Biochemist: The target is a bacterial Clan AA aspartic protease: MQGIIDKNLVPKIQGVFVVGRKNWIPLDTVLDTGFNDEFCLPRKYFDECDLRFVGTDKYVLANGATVTEAIYLGTIVIDNTLLTALVSLTDDHKALIGTRLLDGKIATLDFKTYEVIVEE

The starting nanobody, numbered sequentially along its chain, is: DVQLVESGGGLVQPGGSLRLSCAYSGSLGSKYVIDWYRQAPGKERELVAGILYRGRGYADSTNYADSVKGRFTISRDSAKNTVYLQMNSLKPEDTAVYYCNADVIVGGIEYTYWGQGTQVTVSS

The two are predicted to dock like this:
Amino acid sequence: MQGIIDKNLVPKIQGVFVVGRKNWIPLDTVLDTGFNDEFCLPRKYFDECDLRFVGTDKYVLANGATVTEAIYLGTIVIDNTLLTALVSLTDDHKALIGTRLLDGKIATLDFKTYEVIVEE
Amino acid sequence: DVQLVESGGGLVQPGGSLRLSCAYSGSLGSKYVIDWYRQAPGKERELVAGILYRGRGYADSTNYADSVKGRFTISRDSAKNTVYLQMNSLKPEDTAVYYCNADVIVGGIEYTYWGQGTQVTVSS
């Protein structure tokens, strides 16, 4: 997979989609090394996709509140290849690629050329 | 090649307990879902409980149908290659064939396996 570092210094991956019931939905996708799961999808696309609920994560915020997040199985497209991935939802408009999709690969963030390259 | 074998079904009185086992052959790897489904006569197959494994360093994630929540518990014993369904406070409505299902994800490709099922009968 490959992409660019944008004018705000955000690493982006190009050519990422989620598979919807009618079409592939293109996603504005951030490579986020602080996100330790696989993929995060903007919630606005949820009803267009056949996501299968497979579990939840629970964690406690600094204020003591408990948060429960749903985990789904979905199909994403990266490098023209369909991948079954674990998907969580966000209220943000950008999708995230997390470190579990980078495991076993070499990710290069080049802040001189503003290129992002992920290699096997 | 994965094979799933359910066991532990049988006849039980209302309020009783059973523990189902789903034994699997081979390695499921680091990313899989094991679900228990059930099907009563004349009804569609329904999800009962599921367990998600995401590899070392992550807790298993479990989920339950509303009709069994608080009564049934799914668990995993990796040393025995087995997933359990502990069923407590059984009701006649729990009478069904119970199926083990595995969705194993390797290299982004999903592989699906089913067991043959085990009968649970709760007689009044």
């Amino acid at each position: 997979m490959q992409g660019i570092i944008d004018k705000n210094l955000v690493p982006k991956i190009q050519g990422v989609f989620v598979v919807g019931r009618k079409n592939w939905i293109p996603l504005d996708t951030v490579l986020d090394t602080g996100f330790n799961d696989e993929f995060c999808l903007p919630r606005k696309y949820f009803d267009e996709c056949d996501l299968r609920f497979v579990g939840t994560d629970k964690y406690v915020l600094a204020n003591g509140a408990t948060v429960t997040e749903a985990i789904y199985l979905g199909t994403i497209v990266i490098d023209n290849t369909l991948l079954t991935a674990l998907v969580s939802l966000t209220d943000d408009h950008k999708a995230l690629i997390g470190t579990r999709l980078l495991d076993g690969k070499i990710a290069t963030l080049d802040f001189k050329t503003y290129e992002v390259i992920v290699e096997e | 090649d994965v094979q799933l074998v359910e066991s532990g079904g049988g006849l039980v009185q209302p309020g009783g307990s059973l523990r189902l086992s789903c034994a699997y052959s081979g390695s499921l790897g680091s990313k899989y879902v094991i679900d228990w489904y059930r099907q009563a006569p004349g009804k569609e197959r329904e999800l009962v409980a599921g367990i998600l494994y995401r590899g070392r360093g992550y807790a298993d994630s479990t989920n339950y149908a509303d009709s069994v929540k608080g009564r049934f518990t799914i668990s995993r014993d990796s040393a025995k290659n087995t997933v359990y369904l502990q069923m407590n406070s059984l009701k006649p409505e729990d009478t069904a064939v119970y199926y083990c299902n595995a969705d194993v994800i390797v290299g982004g490709i999903e592989y699906t396996y089913w067991g043959q099922g085990t009968q649970v009968t709760v007689s009044s």

Structural biologist: All structures and outcomes here are computed rather than measured, with each effect drawn from a comparison of predicted interfaces.

Biochemist: What happens with the binder's Arg54 to Ser in CDR2 and Asp103 to Glu in CDR3?

Structural biologist: The variant ranks far lower than the start, and the model cannot place it reliably. Originally, Arg54 forms salt bridges with target Asp37 and Asp57 and rests on Leu86, while Asp103 pairs with target Arg52. Serine lacks arginine's charge and reach, and glutamate may be too long, but either edit could be responsible.

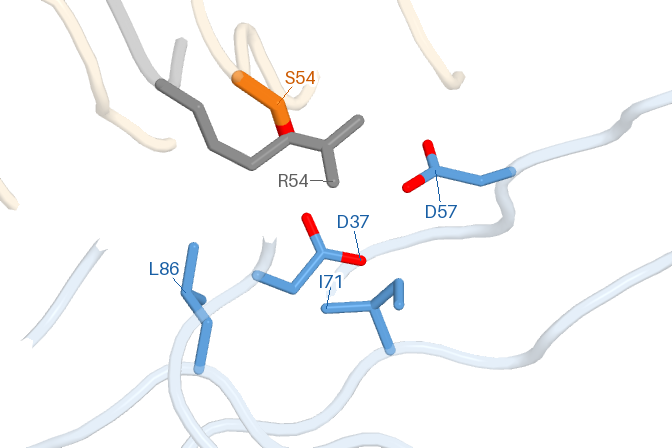
Arg54 to Ser near target Asp37, Asp57, Ile71 and Leu86, with the old side chain gray, the new one orange and the target's residues blue. Throughout, dashed lines are the polar contacts of just the one model drawn; the text goes by what most predictions agree on, which may be fewer bonds.

Biochemist: And Tyr58 to Asn in CDR2, with Gly108 to Gln in CDR3?

Structural biologist: That is predicted to be neutral, so the start remains the running best. Asn58 keeps tyrosine's hydrogen bond and packing with target Arg100 but loses the bond to the Asn36 backbone. Gln108 still bonds through its backbone to target Thr84 and adds packing on Leu82. Elsewhere, binder Asp35 loses its salt bridge to target Arg52, so gains and losses may cancel.

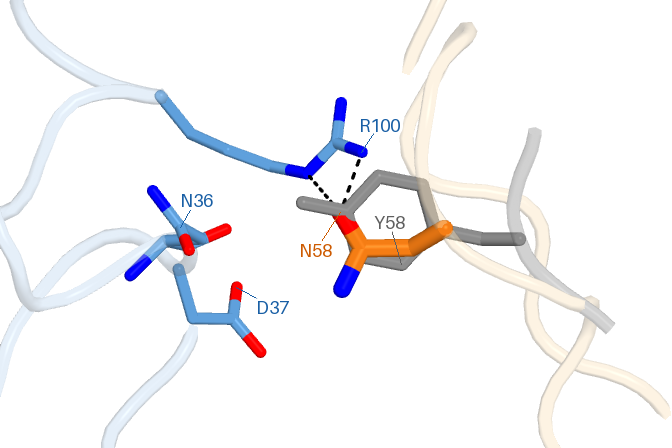
Tyr58 to Asn, with target Asn36, Asp37 and Arg100.

Biochemist: What about Asp35 to His in CDR1 and Glu110 to Leu in CDR3?

Structural biologist: This variant is superior by the score and becomes the running best. Both original acids form salt bridges with target Arg52. His35 only grazes it, while Leu110 keeps just the packing on target Thr84. Leucine may suit that strand's partly nonpolar surface, but the contacts alone do not explain the gain.

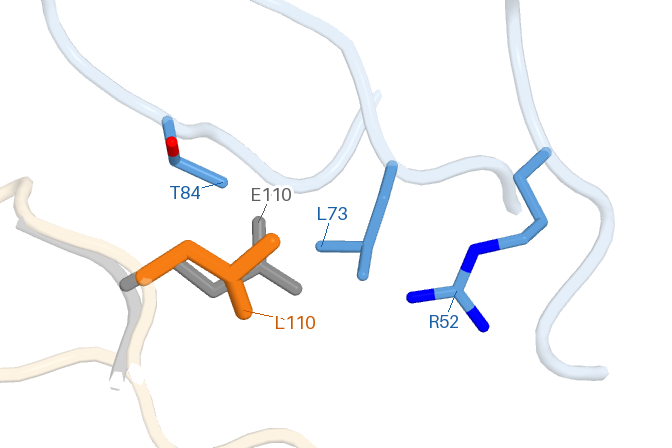
Glu110 to Leu, with target Arg52, Leu73 and Thr84.

Biochemist: From there, Val33 to Tyr in CDR1 and Arg54 to Lys?

Structural biologist: The model finds binding far less likely and offers no trustworthy arrangement. Val33 fits against target Val54, where tyrosine may be too bulky. Lysine keeps the charge but lacks arginine's broad, forked tip, which may matter for engaging target Asp37 and Asp57.

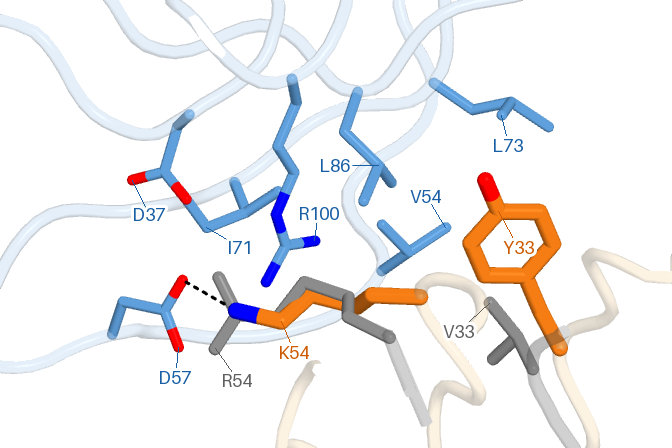
Val33 to Tyr and Arg54 to Lys, amid target residues including Asp37, Val54 and Asp57.

Biochemist: How do Tyr58 to Leu and Leu110 to Arg fare?

Structural biologist: They rank lower than the running best. Leu58 still leans on target Arg100, but its side chain cannot make tyrosine's hydrogen bonds. Arg110 retains the Thr84 packing while bringing a positive charge close to target Arg52. Both plausibly hurt, despite new hydrogen bonds to that arginine from binder His35 and Tyr37.

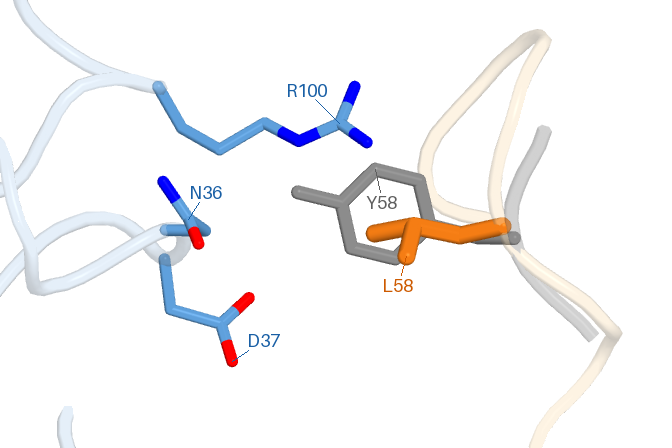
Tyr58 to Leu, with target Asn36, Asp37 and Arg100.

Biochemist: Suppose Arg56 to Pro in CDR2 accompanies Gly108 to Pro.

Structural biologist: The pair is predicted to be deleterious. Arg56 only brushes target Arg100, and Pro56 makes no lasting contact. Pro108 keeps a backbone hydrogen bond to target Thr84, but binder Leu110 no longer packs there, and binder Lys31 stops packing on target Glu38. Proline's rigidity may distort either loop.

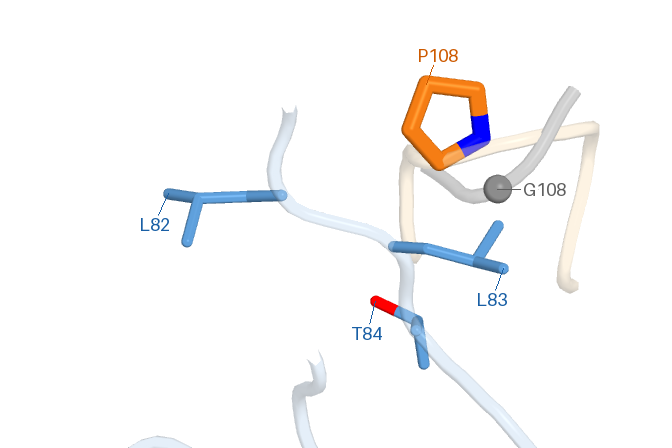
Gly108 to Pro, with target Leu82, Leu83 and Thr84.

Biochemist: What comes of Tyr58 to Phe with Asp103 to Ser?

Structural biologist: That variant is far inferior by the score. Lacking the hydroxyl, Phe58 loses the hydrogen bonds to target Asn36 and Arg100 and hardly reaches the arginine. Ser103 packs against target Arg52 and hydrogen-bonds to it, as a neutral substitute for the salt bridge. Binder His35 and Asn101 also bond to that arginine, apparently without compensating.

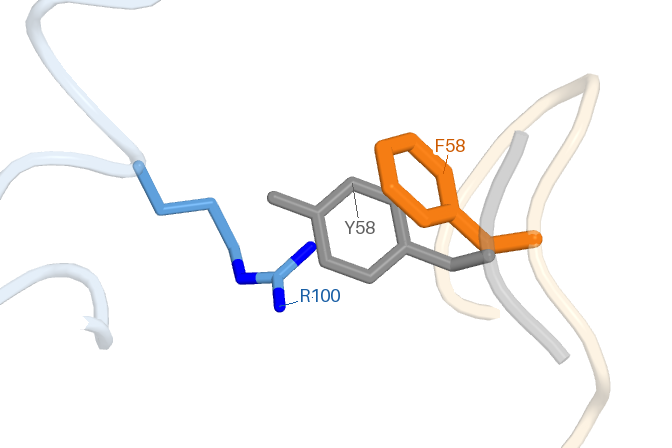
Tyr58 to Phe beside target Arg100, with the old binder laid onto the new pose.

Biochemist: And Leu52 to Val in CDR2, with Asp103 to His?

Structural biologist: It ranks far lower, with no dependable placement. Leu52 covers a hydrophobic patch of target Val54, Ile71 and Leu86, which the shorter valine may fail to span. Histidine also removes the negative charge facing target Arg52.

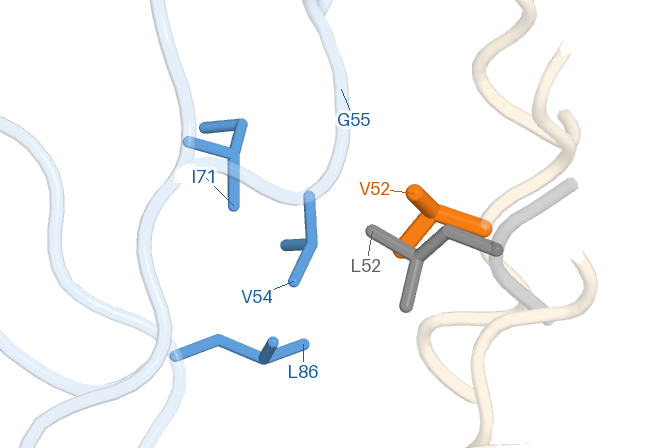
Leu52 to Val, with target Val54, Gly55, Ile71 and Leu86.

Biochemist: Within CDR3, what about Gly107 to Leu and Leu110 to Thr?

Structural biologist: By the model, this variant is much less likely to bind, and its position is unresolved. Gly107 only skims target Leu83, while Leu110 rests on Thr84. A bulky leucine might disturb the loop, or the smaller, more polar threonine might pack poorly.

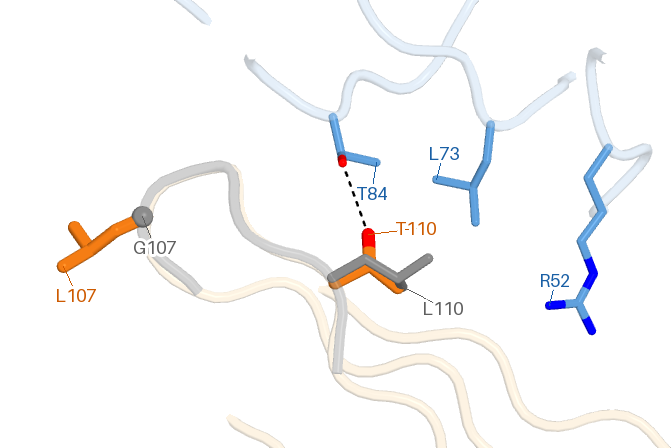
Gly107 to Leu and Leu110 to Thr, with target Arg52, Leu73 and Thr84.

Biochemist: Next, His35 to Ile and Gly108 to Ile?

Structural biologist: These are predicted to be strongly deleterious, and no convincing complex emerges. His35 lightly touches target Arg52 and Val54, and isoleucine offers that arginine no polar partner. At binder position 108, branching next to the backbone could disturb the hydrogen bond with target Thr84, though that is conjecture.

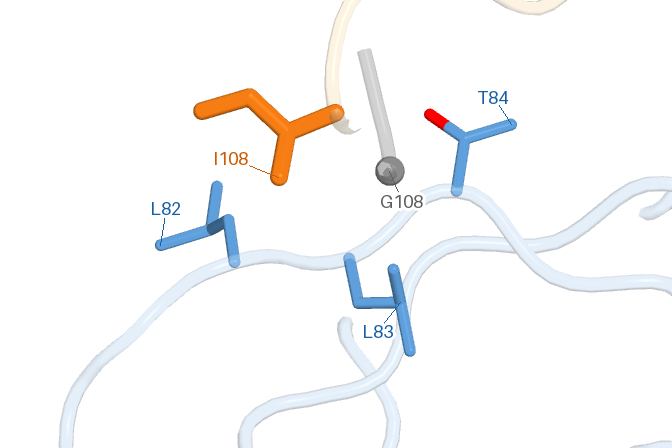
Gly108 to Ile, with target Leu82, Leu83 and Thr84.

Biochemist: What if Arg54 to Gln comes with Tyr58 to Leu?

Structural biologist: The variant ranks far lower, and the nanobody shifts on the target. Gln54 still packs on target Leu86 but cannot form the salt bridges to Asp37 and Asp57. Leu58 loses tyrosine's hydrogen bonds and scarcely meets target Arg100. Binder Leu52 also leaves target Ile71, suggesting that these polar contacts help position CDR2.

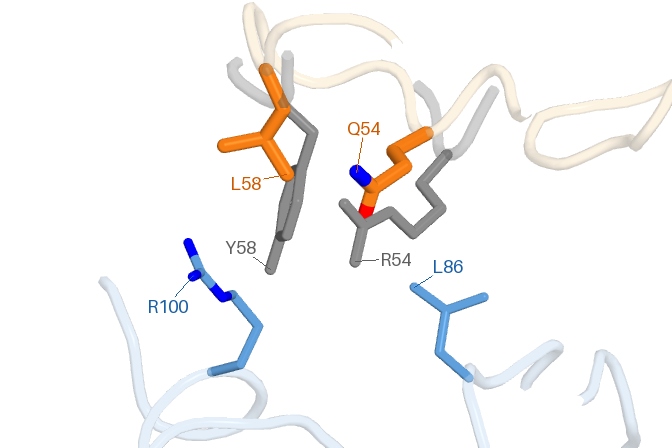
Arg54 to Gln and Tyr58 to Leu near target Leu86 and Arg100, with the old binder laid onto the new pose.

Biochemist: How about His35 to Asp and Gly108 to Tyr?

Structural biologist: The model rates binding more likely, and both edits enter the running best. Asp35 restores the salt bridge to target Arg52. Tyr108 keeps glycine's backbone bond with target Thr84, adds packing on Glu38, Leu83, Ala85 and Leu101, and hydrogen-bonds to the Arg100 backbone. A large ring with a polar tip seems to suit this mixed surface, although binder Leu52 slips off target Leu86 and Tyr58 loses its bond to target Asn36.

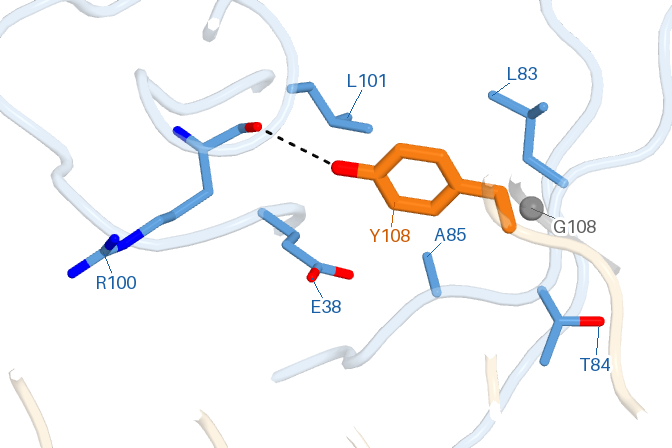
Gly108 to Tyr, with target Glu38, Leu83, Thr84, Ala85, Arg100 and Leu101.

Biochemist: Then Asn101 to Tyr and Gly107 to Asp, both in CDR3?

Structural biologist: That ranks higher and becomes the running best. Binder position 101 only grazes target Arg52 before and after, and neither residue at 107 makes a stable contact. Binder Asp103 gains packing on target Leu73, while Tyr108 leaves Ala85. These small shifts offer no clear explanation.

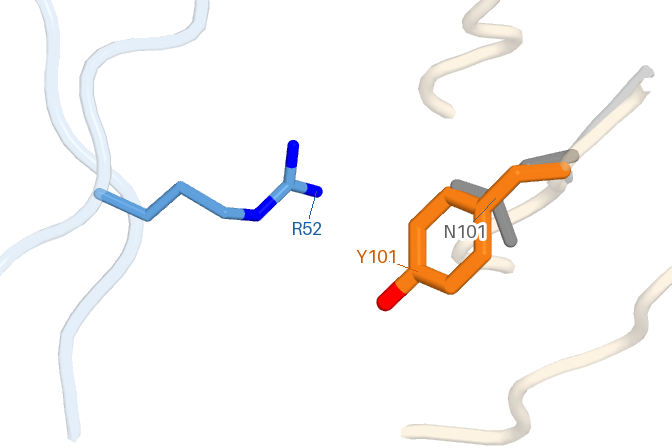
Asn101 to Tyr, beside target Arg52.

Biochemist: What do the reversions Tyr101 to Asn and Tyr108 to Gly do?

Structural biologist: The result is inferior by the score. Asn101 remains marginal to target Arg52. Gly108 keeps the Thr84 backbone bond but gives up the packing on target Glu38, Leu83 and Leu101 and the bond to Arg100. Some earlier CDR2 contacts return, but losing the ring at 108 probably outweighs them, though that edit is not isolated.

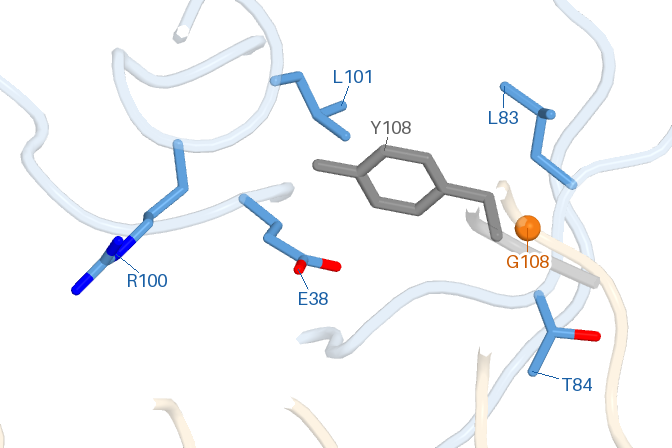
Tyr108 to Gly, with target Glu38, Leu83, Thr84, Arg100 and Leu101.

Biochemist: And Tyr108 to Asn with Leu110 to Ala?

Structural biologist: The prediction is strongly deleterious. Asn108 packs on target Leu83 and bonds to the Thr84 backbone, but no longer reaches Glu38, Arg100 or Leu101. Ala110 still touches Thr84, with less side chain to offer. Shrinking both probably leaves too little surface covered.

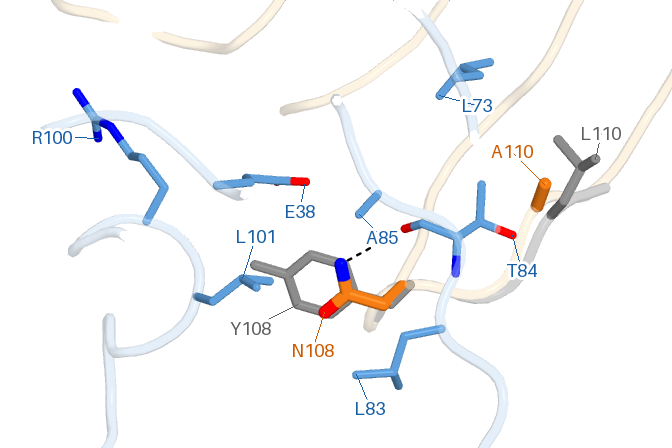
Tyr108 to Asn and Leu110 to Ala, amid target residues including Glu38, Leu83, Thr84 and Leu101.

Biochemist: What about Leu52 to Tyr with Leu110 to Gln?

Structural biologist: This ranks far lower, and the model settles on no credible complex. Tyrosine may crowd target Val54 and Ile71, where Leu52 sits, while glutamine makes the partner of target Thr84 more polar. Their effects cannot be separated.

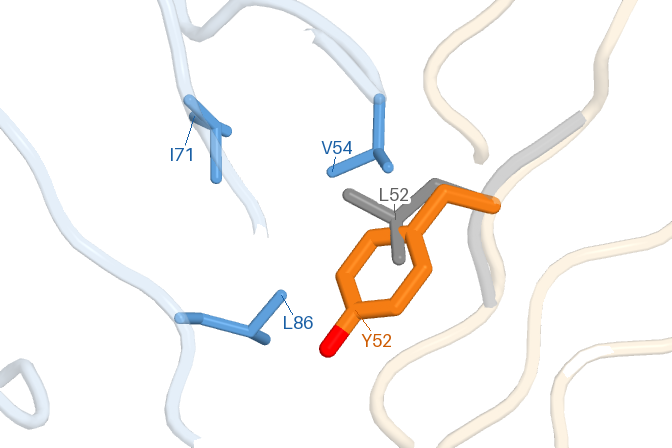
Leu52 to Tyr near target Val54, Ile71 and Leu86, with the variant laid onto the earlier design's pose.

Biochemist: Which design is best overall?

Structural biologist: The one carrying Asn101 to Tyr, Gly107 to Asp, Gly108 to Tyr and Glu110 to Leu, with Asp35 restored. It ranks far higher than the start, and its predicted interface is confident.

Its sequence is: DVQLVESGGGLVQPGGSLRLSCAYSGSLGSKYVIDWYRQAPGKERELVAGILYRGRGYADSTNYADSVKGRFTISRDSAKNTVYLQMNSLKPEDTAVYYCYADVIVDYILYTYWGQGTQVTVSS

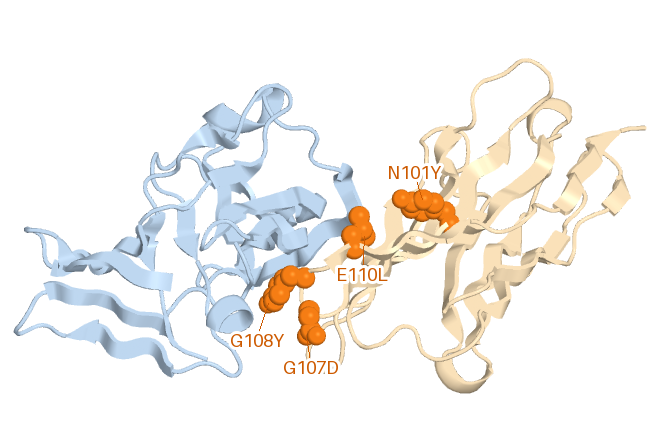
The whole final complex, with the target pale blue, the binder pale orange and side chains that differ from the start as orange spheres.

Biochemist: So what does this target want from a binder?

Structural biologist: With the caution that every edit comes paired, the predictions favor complementary charges: binder Asp103 and Asp35 facing target Arg52, Arg54 facing target Asp57, and Lys31 facing target Glu38. Histidine is tolerated at binder position 35, while 58 seems to need a side chain that hydrogen-bonds to target Arg100.

They also favor medium-sized hydrophobic side chains along the target's strands: binder Val33 and Leu52 around Val54 and Ile71, Ile105 on Leu73, and Leu110 on Thr84. At binder position 108, they favor a tyrosine that keeps the Thr84 backbone bond and reaches the helical Arg100 and Leu101. Binder Tyr101 and Asp107 help as a pair, for unclear reasons.

The predictions argue against replacing binder Arg54 or Asp103, even conservatively, resizing Leu52, shrinking Leu110, stiffening the loops with proline, or placing a positive charge beside target Arg52.